Side-chain swaps in a minibinder against profilin

The target is profilin from Parabasalia.

Target sequence: MSWTQFIDLLGTNITSAGIFRFDGESLAATKDFSITPEETVKLLDMYNKGSAFLSETFTFKGVEYSILRADSENIQMRYHSAGLMVSKCKSCFIFAYHTDRVQAQNCYEAVVHVANILRSYGY

Starting binder sequence: SEEARRSRRMGEFLLKVLEIPSIRRSFTRREYRELKAALRSPDPTADAARYLERLIASRRPSVARDNLEKLLEILESGNFPPD

Modelled complex:
């Protein structure tokens, strides 16, 4: 199964998504979806700081998102009715964006389940 | 044989994919049980593909039918997660 097929499993539960290495290299992504090295460094730093990071924000493509919840694997963020969902695996992370047309819970569940599949194969 | 090992690994993989909630909801309880039985058979790839083809053929166009086609494409590709 290709990296792109893992993105396809997210289906209509995302608007845009990608799977990235920890240096920000794209393994697969929907059209025009990427993360900069600066954004990648900030994102991974959030995981290193644990729950102390919950009062901070994350800026992605110039939009400032509030952190709704975070644990060692999963970070869920919001800007109005749009959101970001990140699930960190051992060697990569899934990063997804959804508009107000997608329910945040559906995006969260889809990303978590696909990430768990990746983790079960050692990623 | 190597083909048989590949088929069993594909069956194990698809069993995990079926637990994605949007995928799971594409099946009735009976269809879910029957597909899982095919994925646990001695030749999961062949048996599951045959079953999915019958389900797809009997369904009207829908999101659920698209999900069945996605699963069939995975089985037909024979690809596993990248190294």
């Amino acid at each position: 199964m290709s990296w792109t097929q893992f993105i396809d499993l997210l289906g209509t539960n995302i608007t845009s998504a990608g799977i990235f290495r920890f240096d920000g290299e794209s393994l697969a992504a929907t059209k025009d979806f990427s993360i900069t090295p600066e954004e990648t460094v900030k994102l991974l730093d959030m995981y290193n700081k644990g729950s102390a990071f919950l009062s901070e924000t994350f800026t992605f493509k110039g939009v400032e998102y509030s952190i709704l919840r975070a644990d060692s694997e999963n970070i869920q963020m919001r800007y109005h009715s749009a959101g970001l969902m990140v699930s960190k695996c051992k060697s990569c992370f899934i990063f997804a964006y959804h508009t107000d047309r997608v329910q945040a819970q559906n995006c969260y569940e889809a990303v978590v389940h696909v990430a768990n599949i990746l983790r079960s194969y050692g990623y | 044989s190597e083909e048989a090992r590949r088929s069993r690994r594909m069956g194990e993989f698809l069993l995990k994919v079926l637990e994605i909630p949007s995928i799971r909801r594409s099946f009735t309880r009976r269809e879910y049980r029957e597909l899982k039985a095919a994925l646990r058979s001695p030749d999961p790839t062949a048996d599951a593909a045959r079953y999915l083809e019958r389900l797809i053929a009997s369904r009207r166009p829908s999101v659920a039918r698209d999900n069945l086609e996605k699963l069939l494409e995975i089985l037909e590709s024979g690809n596993f997660p990248p190294d």

All structures and binding outcomes described here are computed predictions, not measurements.

1. Binder Asn79, a loop residue whose backbone hydrogen-bonds to that of target Met1, is swapped to Lys. For binding to the target, the swap is predicted to be inconsequential, and the starting design remains the incumbent, the best design so far. Lys79 makes the same hydrogen bond, probably because a contact between backbones asks little of the side chain.

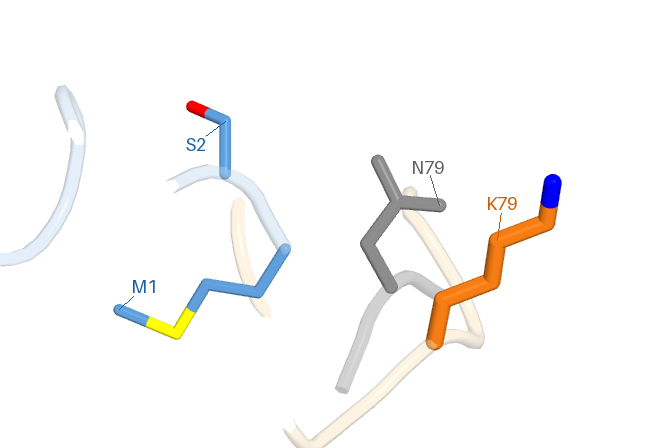
Binder Asn79 to Lys, with the old side chain in gray, the new one in orange, and target Met1 and Ser2 in blue. Dashes in these pictures mark polar contacts in a single prediction; the text follows the consensus of the predictions, so the two can differ.

2. Binder Ile20, in the loop after helix 1, lies against target Leu9 and Ile117 and is swapped to Gln. The predicted call on this variant: far worse. The binder can no longer be placed on the target with confidence, so no new contacts can be described. A polar amide is likely a poor substitute for a branched hydrocarbon between two nonpolar side chains.

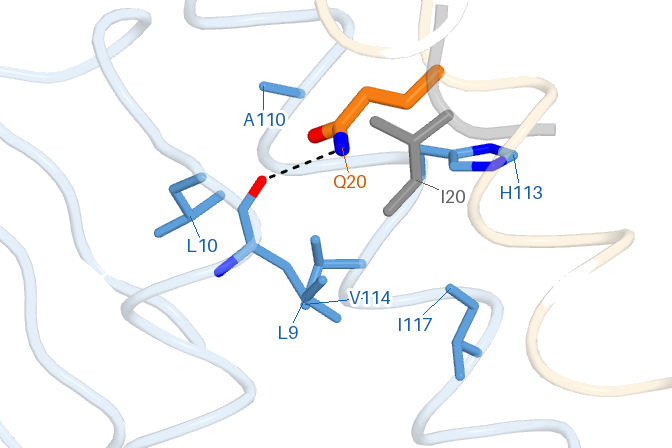
Binder Ile20 to Gln, with target Leu9, His113, Val114 and Ile117 among the residues drawn.

3. Binder Lys16, on helix 1 and resting against target Ile117, is swapped to Arg. For this variant, the predicted strength of binding shrinks. Arg16 keeps the Ile117 contact and adds a hydrogen bond to target Tyr121, so the contacts alone do not explain the decline. The broad guanidinium group may suit this spot less well than lysine's compact charged tip.

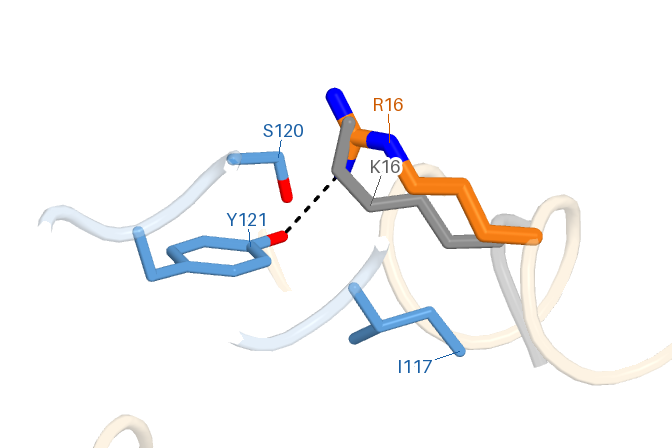
Binder Lys16 to Arg, beside target Ile117, Ser120 and Tyr121.

4. Binder Val17, which meets target Leu9 from helix 1, is swapped to Pro. For binding to the target, the swap is predicted to be very harmful. No reliable arrangement of the complex emerges. Proline lacks the backbone amide hydrogen that a helix relies on, and it may distort this turn and spoil the fit against Leu9.

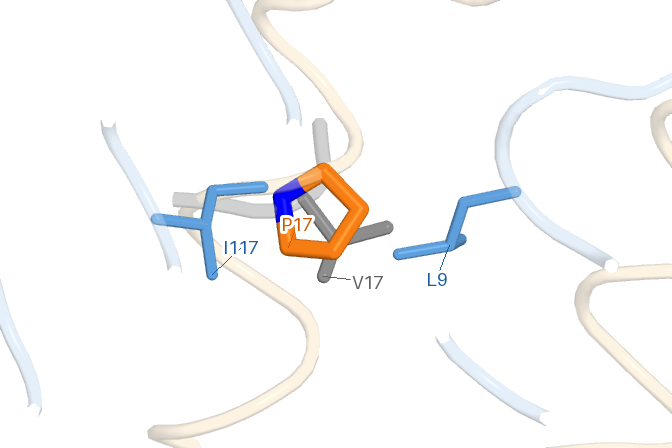
Binder Val17 to Pro, beside target Leu9 and Ile117.

5. Binder Phe13, on helix 1, is swapped to Asn. Its ring contacts target Met1, Phe6, Ile117 and Tyr121. The computed call: far worse. The variant has no dependable bound position. Phenylalanine bridges nonpolar residues from both ends of the target chain, and a small polar side chain presumably cannot fill that space.

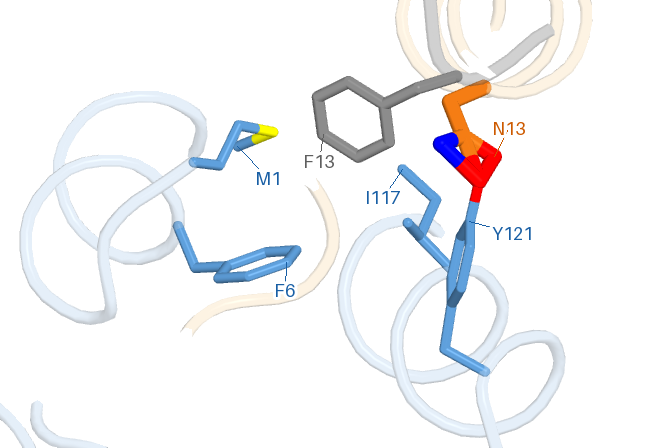
Binder Phe13 to Asn, among target Met1, Phe6, Ile117 and Tyr121.

6. Binder Arg9, on helix 1, only grazes target Tyr121 and is swapped to Ala. For this variant, the predicted strength of binding grows, and it becomes the incumbent. Ala9 has no lasting contact with the target, so direct contacts do not account for the gain. Alanine favors helix formation, and removing a long charged side chain might also let its neighbors settle more easily.

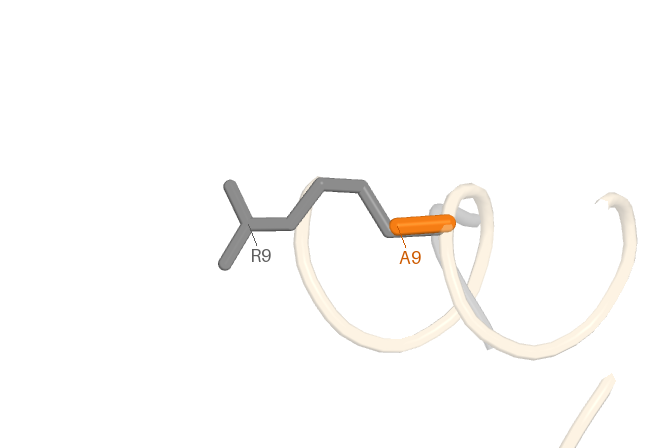
Binder Arg9 to Ala, with no target residue near enough to be drawn.

7. Binder Pro21, on helix 2 and set against target His113, is swapped to Lys. For binding to the target, the swap is predicted to matter little, and it is not kept. Lys21 forms a salt bridge with target Glu109, and binder Ser77 gains a hydrogen bond to the backbone of target Met1. These polar gains may merely offset the loss of proline's packing and rigidity.

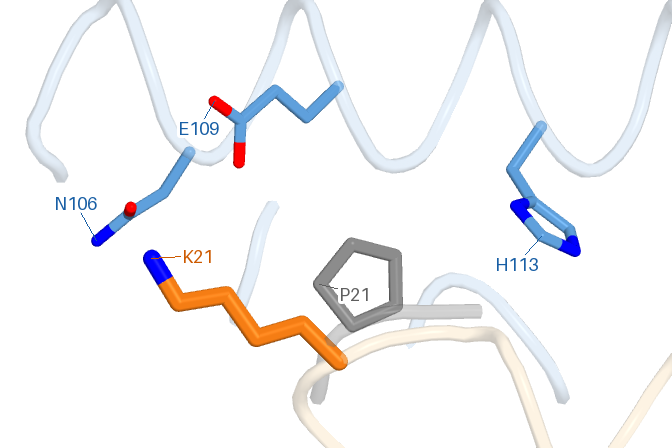
Binder Pro21 to Lys, beside target Asn106, Glu109 and His113.

8. Binder Lys16, which in the incumbent lies along both target Ile117 and Tyr121, is swapped to Met. The predicted call: worse. Met16 touches the same two residues. Elsewhere, binder Asp83 gains a backbone hydrogen bond to target Tyr123, while binder Ile20 loses contact with Ile117. Since both Arg and Met fall short, this position may need lysine's combination of a slender chain and a charged end.

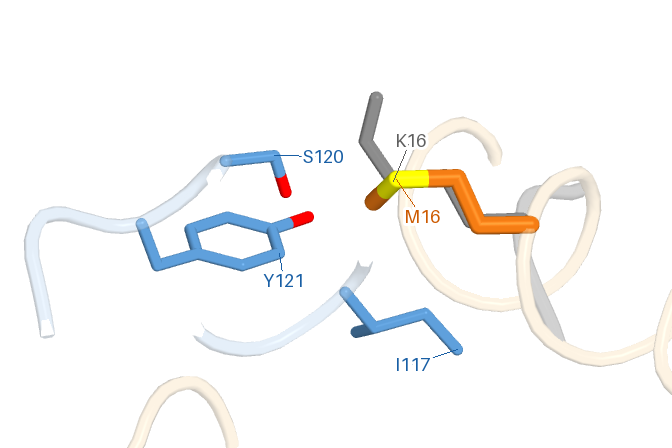
Binder Lys16 to Met, beside target Ile117, Ser120 and Tyr121.

9. Binder Ile74, on helix 5 and in contact with target Met1, is swapped to Tyr. For this variant, the predicted strength of binding shrinks sharply. Tyr74 reaches target Met1, Gln5 and Leu9 and hydrogen-bonds to the Gln5 backbone. However, binder Lys16 trades target Tyr121 for Ser120, and binder Pro81 loses target Tyr123. The larger ring seems to gain its contacts by unsettling the fit against the target's C-terminal end.

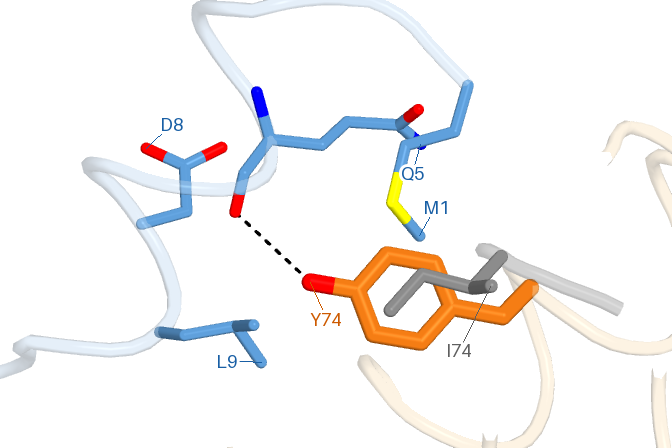
Binder Ile74 to Tyr, beside target Met1, Gln5, Asp8 and Leu9.

10. Asp83, the binder's C-terminal residue, makes only glancing contact with target Trp3, Arg21 and Tyr123 and is swapped to Tyr. For binding to the target, the swap is predicted to be harmful. Tyr83 makes a backbone hydrogen bond to Tyr123, and binder Ile20 loses target Ile117. The new ring finds no steady packing partner, and giving up a negative charge near Arg21 may add to the cost.

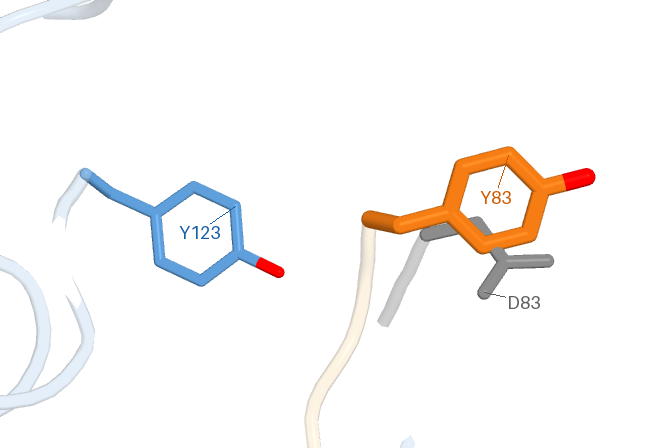
Binder Asp83 to Tyr, beside target Tyr123.

11. Binder Ile23, on helix 2 and without a persistent target contact, is swapped to Tyr. The computed call: worse. Tyr23 reaches target Leu9, but binder Lys70 loses its hydrogen bond to the backbone of target Asp8, and binder Lys16 and Phe80 both lose target Tyr121. Binder Val17 and Ile20 already cover Leu9, so extra bulk here plausibly nudges the binder out of position.

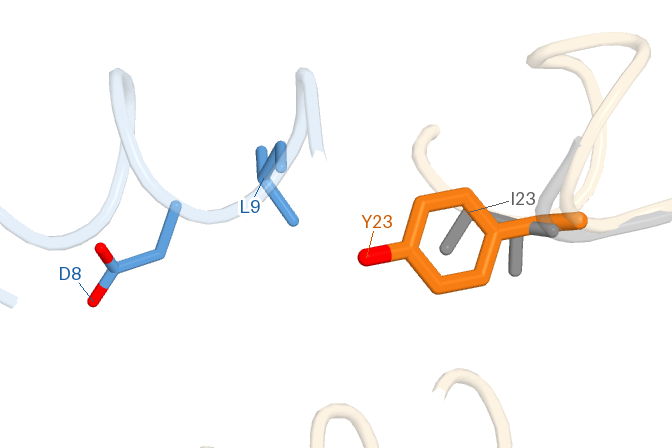
Binder Ile23 to Tyr, beside target Asp8 and Leu9.

12. Binder Val17, the helix 1 contact for target Leu9, is swapped to Trp. For this variant, the predicted strength of binding falls steeply. Where the binder sits becomes uncertain. The indole is probably too large for the space, and together with the Pro result this suggests a need for a compact nonpolar residue on an undistorted helix.

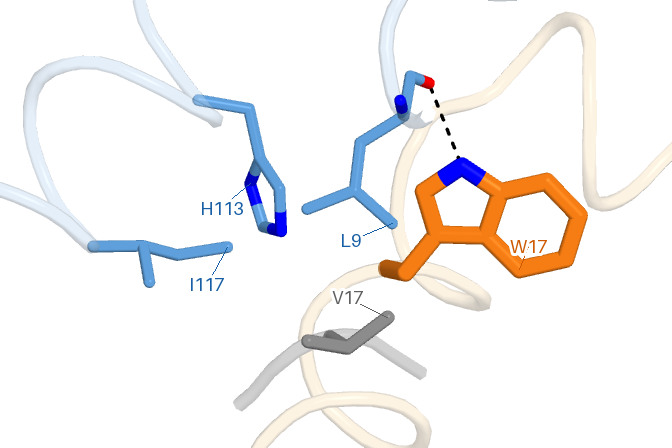
Binder Val17 to Trp, beside target Leu9, His113 and Ile117.

13. Binder Glu34, on helix 3, has no stable contact with the target and is swapped to Arg. For binding to the target, the charge reversal is predicted to be inconsequential, and the incumbent stands. Arg34 likewise finds no partner on the target, so this position probably lies too far from the interface for its charge to matter.

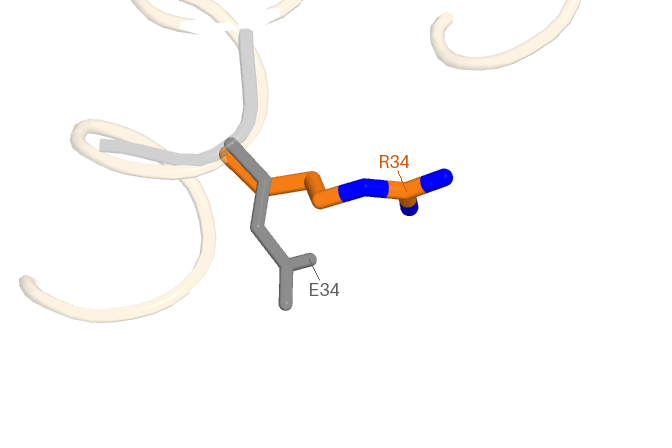
Binder Glu34 to Arg, with no target residue close enough to appear.

14. Binder Ser22, on helix 2, hydrogen-bonds to target Asn13 and is swapped to Ala. The predicted call: worse. Ala22 only brushes Asn13, and the hydrogen bond is gone. Because the swap removes just a hydroxyl group, that polar contact with a target loop is the likely source of the difference.

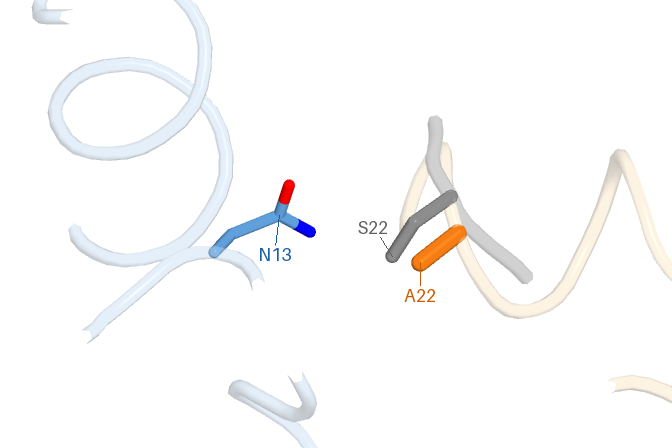
Binder Ser22 to Ala, beside target Asn13.

15. Pro81, in the binder's C-terminal loop, leans on target Tyr123 and is swapped to Met. For this variant, the predicted strength of binding grows, and Met81 joins Ala9 in the incumbent. The new side chain keeps the Tyr123 contact and also reaches target Tyr121. A flexible, sulfur-containing chain generally sits well against aromatic rings, and spanning both tyrosines probably explains the gain.

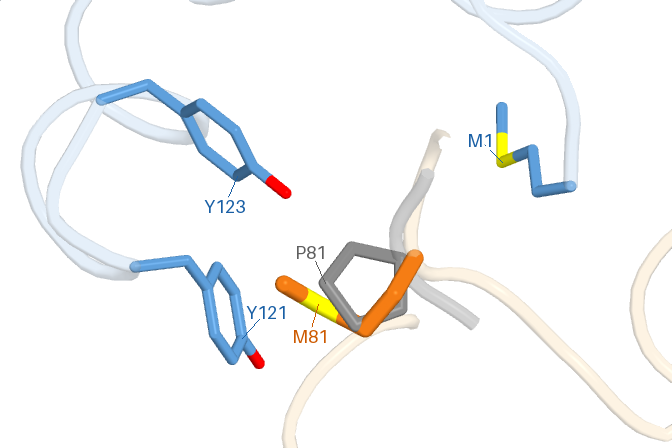
Binder Pro81 to Met, beside target Met1, Tyr121 and Tyr123.

16. Binder Leu14, on helix 1 but in no regular contact with the target, is swapped to Met. For binding to the target, the swap is predicted to be about neutral, and it is not carried forward. Met14 also stays off the target, while binder Pro21 loses a contact with target Glu109 at no evident cost. A nonpolar residue of similar size presumably serves the same role within the binder.

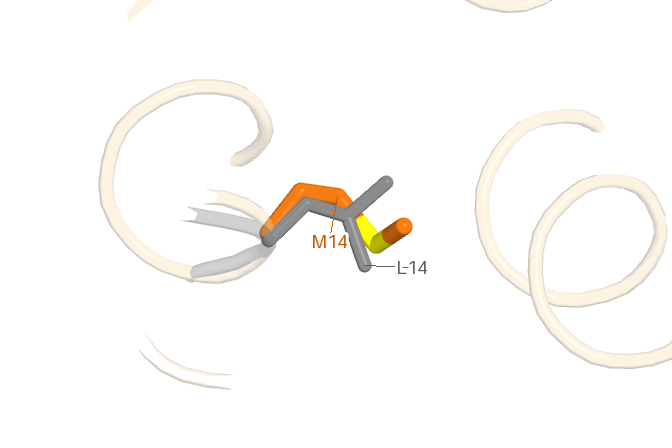
Binder Leu14 to Met, with no target residue within drawing range.

17. The binder loop swap Asn79 to Lys is made again, now alongside Ala9 and Met81, with Asn79 still bonded backbone to backbone with target Met1. The computed call: no appreciable difference, so Asn79 stays. Lys79 preserves the hydrogen bond. Binder Ile20 gains target Val114 and binder Met81 gains target Phe6, while binder Phe80 loses Met1. In both backgrounds, the main chain appears to be what counts here.

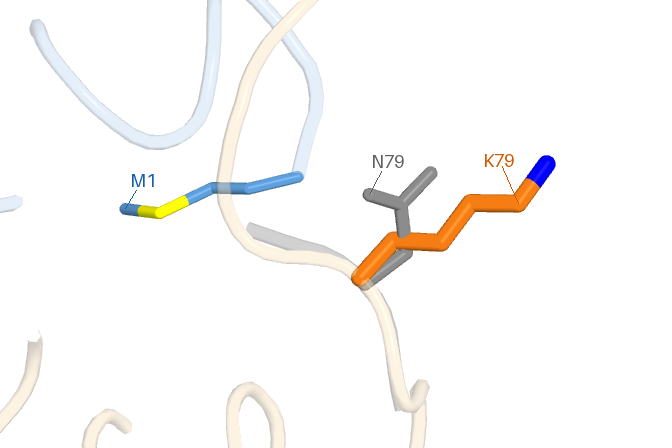
Binder Asn79 to Lys, beside target Met1.

18. Binder Pro82, in the C-terminal loop, is swapped to Gly. The proline nestles against target Trp3, Phe6 and Tyr123 and makes a backbone hydrogen bond to Tyr123. For this variant, the predicted strength of binding shrinks. Gly82 instead hydrogen-bonds to the backbone of target Met1, and binder Pro21 loses target Glu109. Glycine offers the aromatic cluster no side chain and probably loosens the loop as well.

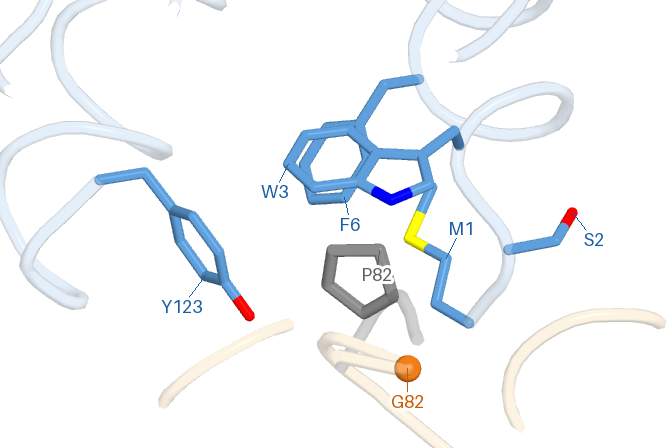
Binder Pro82 to Gly, among target Met1, Ser2, Trp3, Phe6 and Tyr123.

19. The binder swap Phe13 to Asn is repeated on the incumbent, where the ring still contacts target Met1, Phe6, Ile117 and Tyr121. For binding to the target, the swap is predicted to be very harmful. The new Asn retains only Tyr121, through packing and a hydrogen bond. Binder Lys16 loses Tyr121, binder Ile20 loses Ile117, and binder Pro21 trades target His113 for Ala110. Binder Glu19 and Phe80 pick up His113 and Ile117, respectively, but this rearrangement apparently cannot replace the ring.

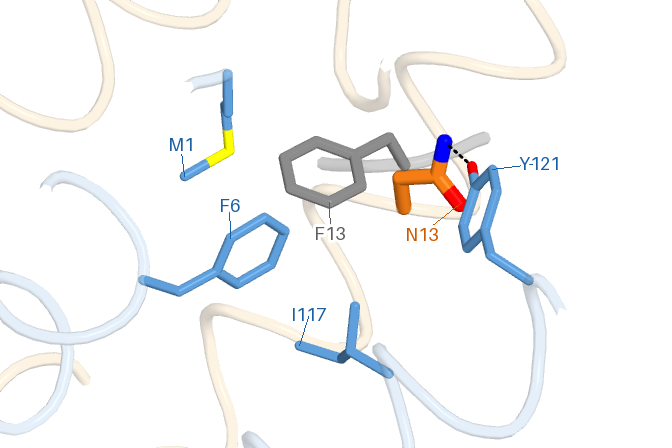
Binder Phe13 to Asn, with target Met1, Phe6, Ile117 and Tyr121.

The best design overall carries Arg9 to Ala and Pro81 to Met. It is predicted to bind far better than the starting design, and its interface is modelled with confidence.

Final binder sequence: SEEARRSRAMGEFLLKVLEIPSIRRSFTRREYRELKAALRSPDPTADAARYLERLIASRRPSVARDNLEKLLEILESGNFMPD

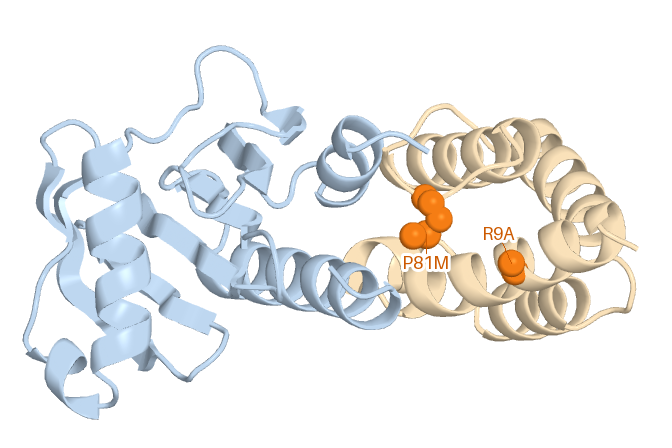
The whole final complex, with the target in pale blue, the binder in pale orange, and the changed side chains, Ala9 and Met81, as orange spheres.

The predictions favor a binder that closely covers the nonpolar surface formed by the two ends of the target chain. Three binder positions appear to carry the center: an aromatic ring at 13 against target Met1, Phe6, Ile117 and Tyr121, a compact nonpolar side chain at 17 against target Leu9, and a branched aliphatic one at 20 between Leu9 and Ile117. In the binder's tail, they favor Met at 81 across target Tyr121 and Tyr123, and Pro at 82 against target Trp3, Phe6 and Tyr123.

Around this center, the preferred binder residues are Lys over Arg or Met at 16, Ser at 22 for its hydrogen bond to target Asn13, Ile over Tyr at 74, and Ala over Arg at 9. Binder positions 14, 21, 34 and 79 tolerate the swaps tried. The predictions disfavor polar amides at 13 or 20, Pro at 17, Gly at 82, and large aromatic side chains at 17, 23, 74 or 83. An added contact is no guarantee of better predicted binding, especially when existing contacts with target Ile117, Tyr121 or Tyr123 are lost along the way.